# Side-chain swaps in a nanobody against a Thermomonosporaceae ATP-binding protein

The surface covered by the binder consists of one face of a helix, the β-strands beside it and a little adjoining loop. It belongs to an ATP-binding protein from Thermomonosporaceae, and the sequence used may be a single domain of that protein. The binder is a 126-residue nanobody (VHH).

Target sequence: MGGAVPEVWISAADGCDMVRADAVVMFRMDHTGRLTAQLRDEAKVSVTLLEGSSGSGHPPADFHRRLARAIAELADSSGAHLIRAESTDGAWSWISEAL

Starting nanobody: QVQLQESGGGLVQAGGSLRLSCAASGNVRIILFTGWYRQAPGKERELVASIIISGRIDYADSVKGRFTISRDNAKNTVYLQMNSLKPEDTAVYYCAAGRLSFSGPNPVSESSVRYWGQGTQVTVSS

Residues are numbered sequentially along each chain, not by an antibody scheme. On the target, the helix presents R66, R69, A70, E73 and L74, and the strands supply A80, H81, R84, E86 and the stretch from W92 to A98, while S77 and L99 lie in loops.

All structures and effects on binding are computed from a model's assessment of the interface, and none is measured. Each design is made from, and compared with, the best so far, called the incumbent. The first incumbent is the starting nanobody, which the model cannot place on the target with confidence.

## 1. R99→E

Reversing the charge at position 99 in CDR3 is predicted to be tolerated, with essentially no change. The glutamate is modelled in a salt bridge with target R84 and against target I95 and E97. E97 is also negative, so repulsion may offset the attraction. The swap is not carried forward.

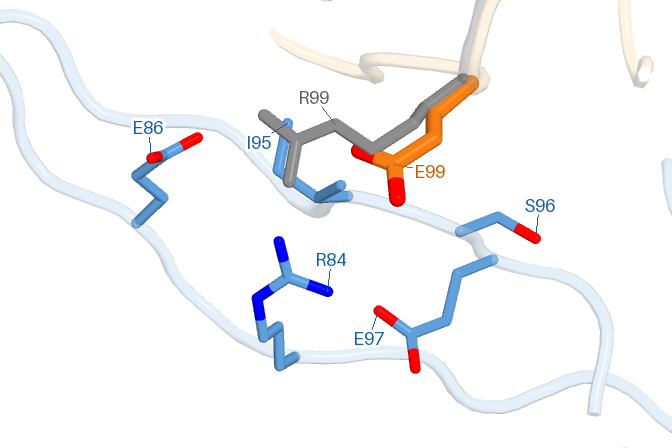
The R99→E swap near target R84, E86, I95 and E97, with the old side chain in gray, the new one in orange and target residues in blue. These views use one predicted model apiece and draw its polar contacts as dashes; the text counts only contacts that most of the models share.

## 2. L32→F

With L32→F in CDR1, the nanobody comes out behind in the prediction. Phenylalanine offers a larger, flat hydrophobic surface, but neither version has a reliable placement, so contacts cannot explain the loss.

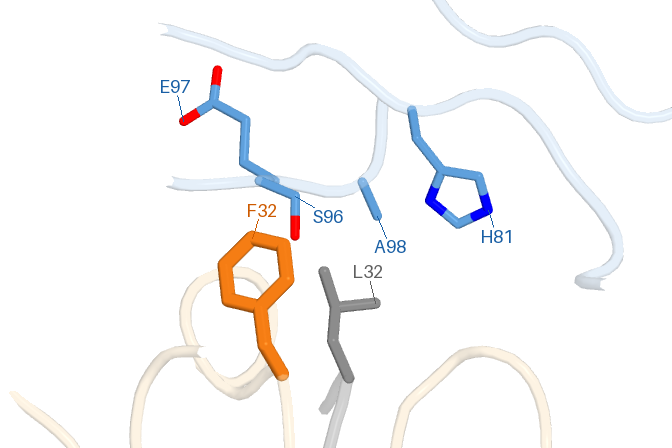
The L32→F swap with target H81, S96, E97 and A98.

## 3. L100→V

The CDR3 swap L100→V is predicted to weaken binding. Valine is shorter than leucine and branches nearer the backbone. The binding mode remains uncertain, and there is no telling which difference matters.

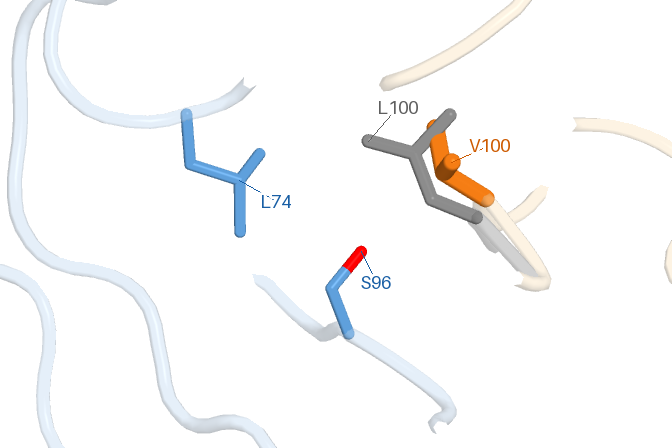
The L100→V swap with target L74 and S96.

## 4. L100→I/F102→Y

Together, L100→I/F102→Y are predicted to be damaging. One swap moves a branch point in CDR3 and the other adds a hydroxyl to an aromatic ring. The complex is still unresolved, and the loss cannot be assigned to either.

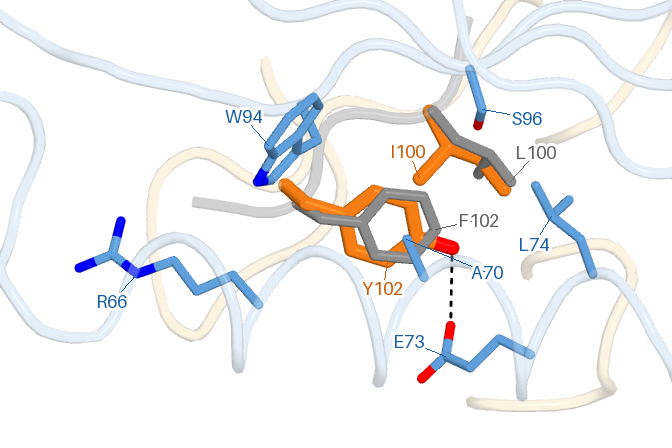
The L100→I/F102→Y swaps with target R66, A70, E73, L74, W94 and S96.

## 5. L32→Y/F102→T

The design carrying L32→Y/F102→T falls behind the incumbent in the prediction. CDR1 gains an aromatic ring, while CDR3 trades one for a small polar side chain. There is no dependable model of the contacts, and both swaps are set aside.

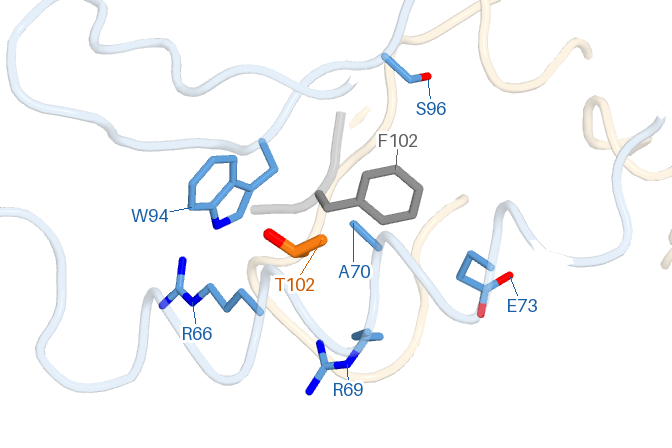
The F102→T swap with target R66, R69, A70, E73 and W94.

## 6. I52→R

I52→R, in CDR2, is predicted to bind more weakly. A long, positive side chain replaces a compact hydrophobic one and could in principle pair with an acidic group. The model settles on no arrangement that would show such a pair or account for the result.

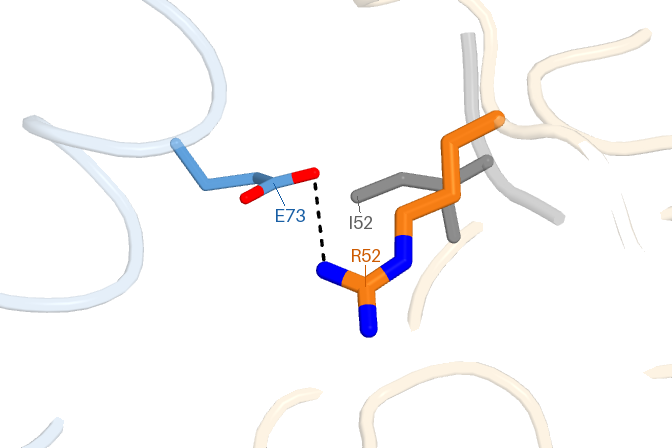
The I52→R swap with target E73.

## 7. L32→Y

On its own, L32→Y comes out ahead in the prediction and becomes the incumbent. The nanobody now has a well-defined position. Its Y32 lies against target L74, H81, S96, E97 and A98, where helix and strands meet, and hydrogen-bonds to H81 and to the backbone of E97 and A98.

Because phenylalanine fails to help in design 2, the hydroxyl is the likely source of the gain. Design 5 differs from this one only by F102→T, so threonine there evidently cancels the benefit.

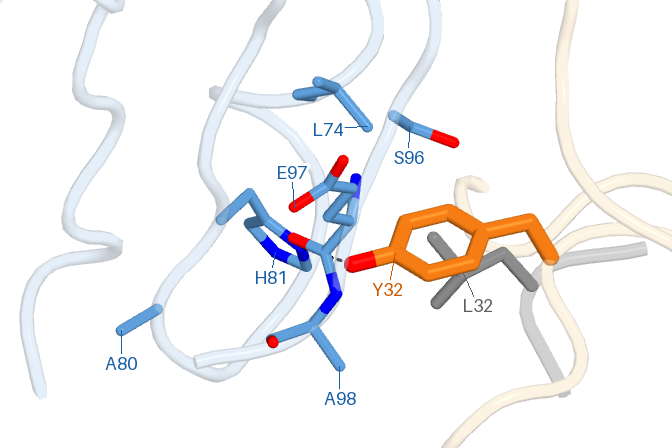
The L32→Y swap with target L74, H81, S96, E97 and A98.

## 8. Y32→F/S103→L

The pair Y32→F/S103→L is predicted to bind far more weakly, and the defined placement is lost. Phenylalanine cannot make the side-chain hydrogen bonds of Y32. Leucine adds bulk in CDR3, where the binder's S103 rests against target S93 and hydrogen-bonds through its backbone to target R66. Design 2 shows that F32 is enough to leave the placement uncertain, so the effect of L103 remains unknown.

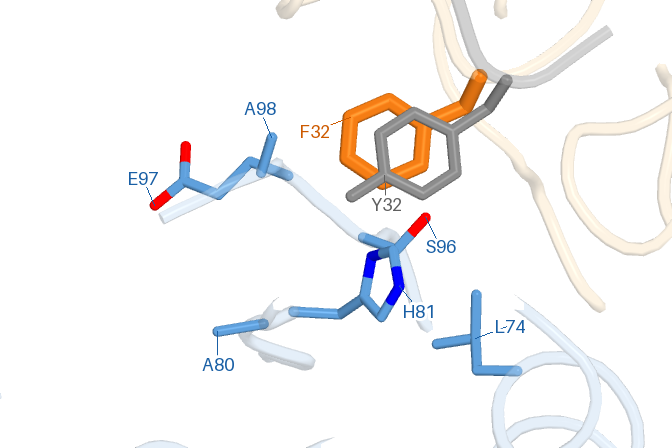
The Y32→F swap with target L74, H81, S96, E97 and A98.

## 9. F102→Y

F102→Y comes out behind in the prediction. In the incumbent, F102 contacts target A70, E73 and W94, and its backbone hydrogen-bonds to that of W94. Tyrosine keeps all of this and also reaches target R69, so the contacts do not explain the loss. The hydroxyl may be poorly accommodated in a partly hydrophobic site.

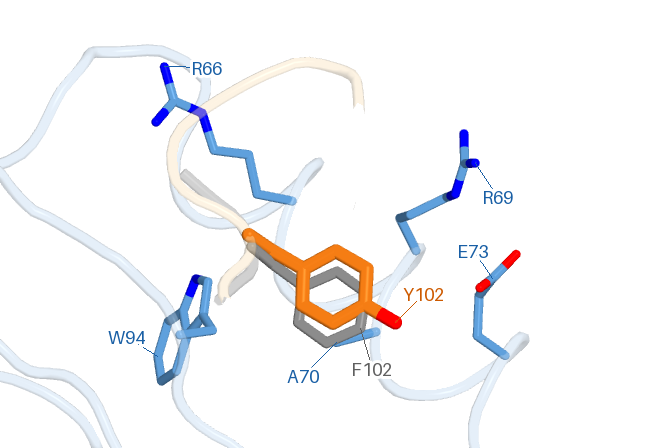
The F102→Y swap with target R69, A70, E73 and W94.

## 10. F102→I

Isoleucine in place of F102 is predicted to be severely damaging. The model can no longer position the nanobody reliably. Isoleucine is hydrophobic but lacks the flat face that phenylalanine lays against target A70, E73 and W94, which suggests that shape and reach matter here as well.

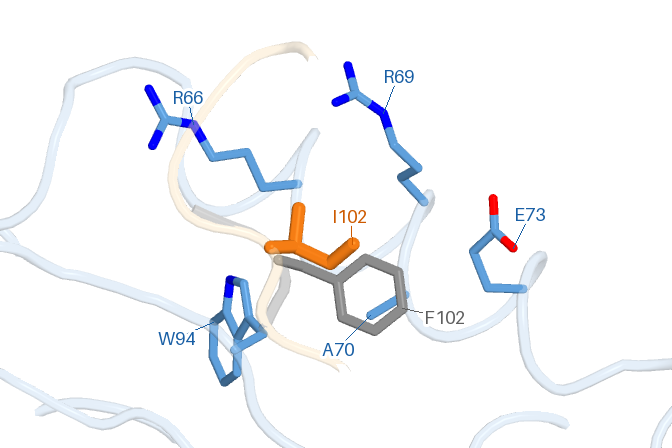
The F102→I swap with target R69, A70, E73 and W94.

## 11. Y32→Q

With Y32→Q, predicted binding is much weaker. Glutamine can form hydrogen bonds, but it has no ring to fill the space by target L74 and H81, and the binding mode becomes uncertain. Taken with the leucine and phenylalanine variants, this implies that the site needs both the ring and the hydroxyl of tyrosine.

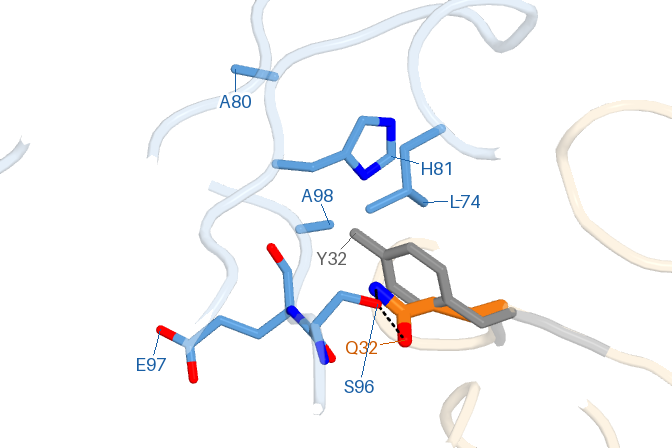
The Y32→Q swap with target L74, H81, S96, E97 and A98.

## 12. S101→T/G104→S

The CDR3 swaps S101→T/G104→S come out far behind in the prediction. In the incumbent, S101 hydrogen-bonds to target S93, and the backbone of G104 to target R69. Afterwards no trustworthy placement remains. Threonine adds a methyl group and serine restricts a backbone that glycine leaves flexible, and this design cannot separate the two effects.

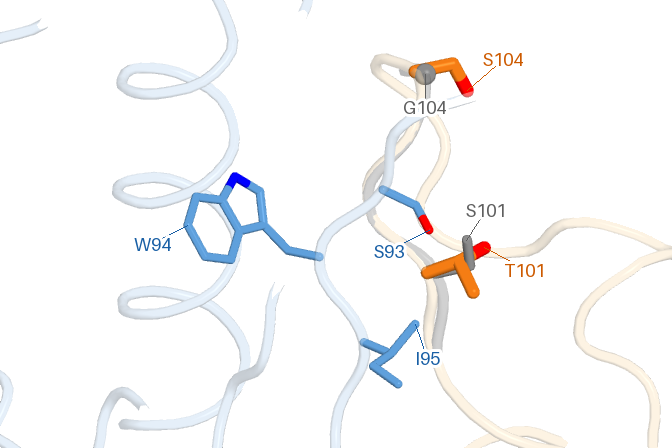
The S101→T/G104→S swaps with target S93, W94 and I95.

## 13. F102→W

F102→W is predicted to bind more tightly and is carried forward. Tryptophan keeps the contacts with target A70, E73 and W94, as well as the backbone pairing with W94, and extends to target R69, L74 and S96. The backbone hydrogen bond from the binder's G104 to target R69 disappears.

The larger ring system probably fills the space between helix and strand more completely. Tyrosine also reaches R69 without benefit, so the added contact with L74 and S96 is the more plausible reason.

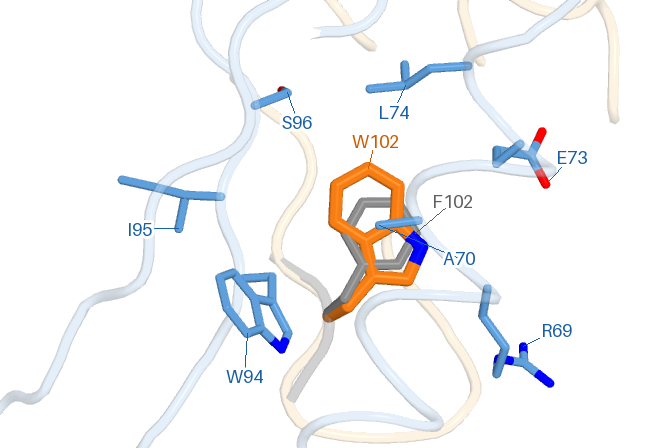
The F102→W swap with target R69, A70, E73, L74, W94 and S96.

## 14. I53→T/S103→Y

Combining I53→T/S103→Y is predicted to be highly damaging. In CDR2, I53 sits against target L74 and S77, whereas threonine hydrogen-bonds to S77 and gives up L74. In CDR3, Y103 keeps the backbone bond to target R66 and spreads from target S93 onto A91 and W92, while the binder's S101 loses its hydrogen bond to S93. The new contacts apparently fail to repay the losses, though either swap could be responsible.

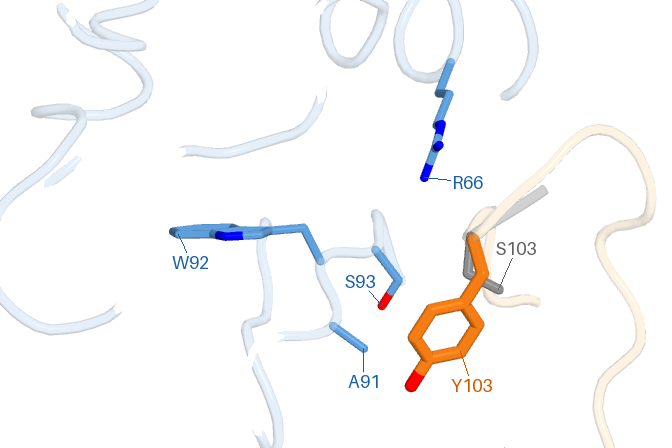
The S103→Y swap with target R66, A91, W92 and S93.

## 15. S101→V/R114→Q

The swaps S101→V/R114→Q are predicted to be advantageous, and both enter the incumbent. Valine exchanges the hydrogen bond to target S93 for hydrophobic contact with target I95, and the binder's I30 now meets target A98. Position 114, later in CDR3, makes no persistent contact as either arginine or glutamine. The contacts point to valine, but neither swap is tested alone, and an indirect effect of removing the charge remains possible.

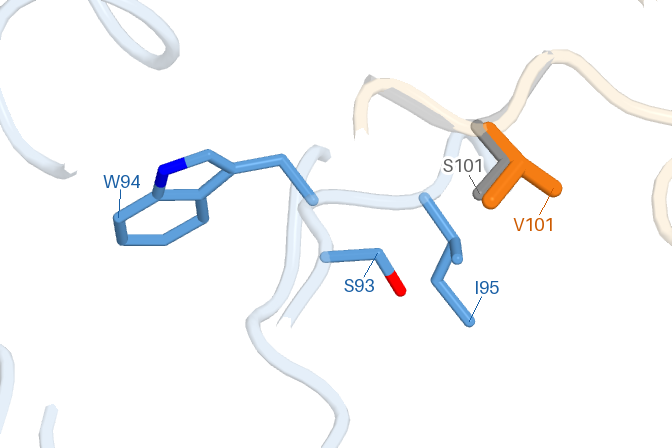
The S101→V swap with target S93, W94 and I95.

## 16. G104→L

G104→L comes out far behind in the prediction. The glycine only grazes target R66, yet with leucine the nanobody loses its defined position. CDR3 may need a backbone shape here that glycine adopts most easily. That would also fit design 12, where serine occupies this position.

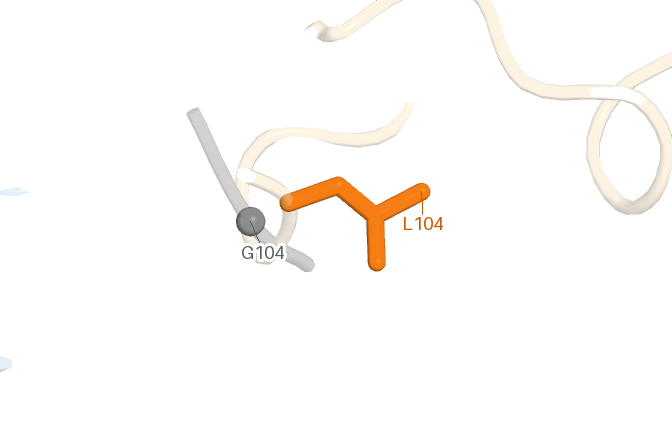
The G104→L swap, with no target residue close enough to be drawn.

## 17. R29→V

The CDR1 swap R29→V is predicted to bind more weakly. Arginine makes only glancing contact with target A98 and L99, and valine makes none that lasts. The binder's I53 also loses contact with target L74, so this peripheral swap may act by shifting how the nanobody sits.

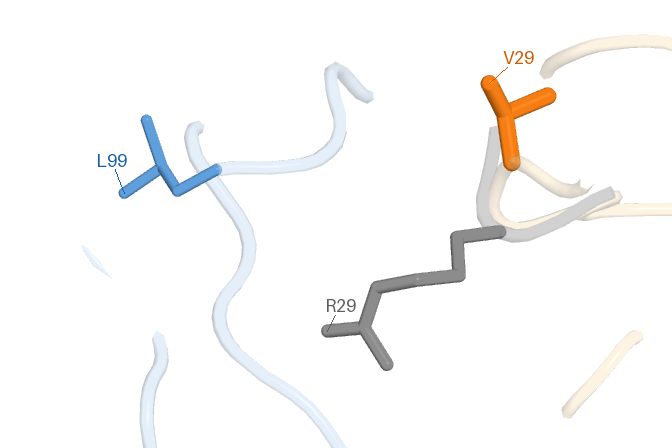
The R29→V swap with target L99.

## 18. I53→N

For I53→N, the prediction is much weaker binding. Isoleucine lies against target L74 and S77, while the polar asparagine merely brushes S77. Losing hydrophobic contact with L74 is the likely cost, and the same loss accompanies threonine in design 14.

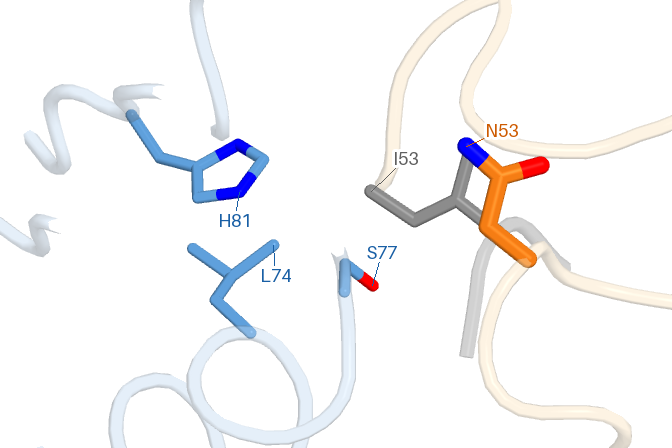
The I53→N swap with target L74, S77 and H81.

## The best design and what the target favors

The best overall is design 15, which carries L32→Y/S101→V/F102→W/R114→Q. It comes out far ahead of the starting nanobody in the prediction, and its interface is modelled with confidence.

Final nanobody: QVQLQESGGGLVQAGGSLRLSCAASGNVRIIYFTGWYRQAPGKERELVASIIISGRIDYADSVKGRFTISRDNAKNTVYLQMNSLKPEDTAVYYCAAGRLVWSGPNPVSESSVQYWGQGTQVTVSS

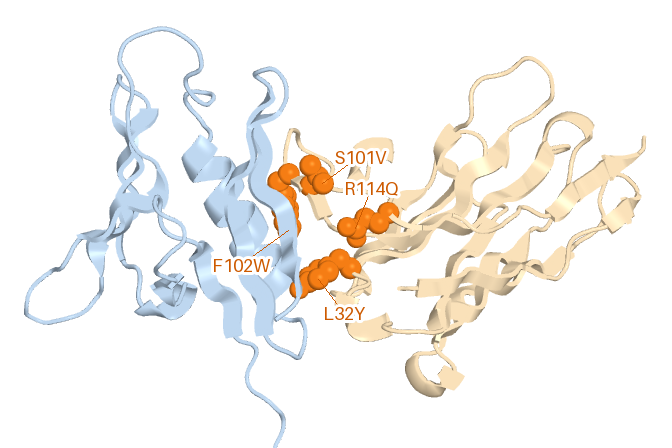
The whole final complex, with the target in pale blue, the binder in pale orange and the side chains that differ from the start as orange spheres.

The predictions favor aromatic anchors where the target's helix meets its strands. Binder position 32 does best with tyrosine, which combines a ring near target L74 with hydrogen bonds to H81 and the backbone of E97 and A98. Position 102 does best with tryptophan, spanning from target A70, E73 and L74 to W94, I95 and S96.

Around these anchors, the modelled CDR3 pairs with the target's strand, backbone to backbone, through L100 with target S96 and W102 with target W94. The binder's V101 covers target I95, and its S103 bonds through the backbone to target R66. From CDR2, the hydrophobic I53 rests on target L74 and S77, while I52 contacts target E73 and R56 forms a salt bridge with it. The binder's R99 pairs with target E86 but lies near the like-charged R84, and the one charge reversal tried there brings no predicted gain.

The predictions argue against losing either the ring or the hydroxyl at binder position 32, against tyrosine or the non-aromatic residues tried at 102, and against polar replacements for I53. They also favor keeping the binder's G104 and R29, although both make little direct contact with the target.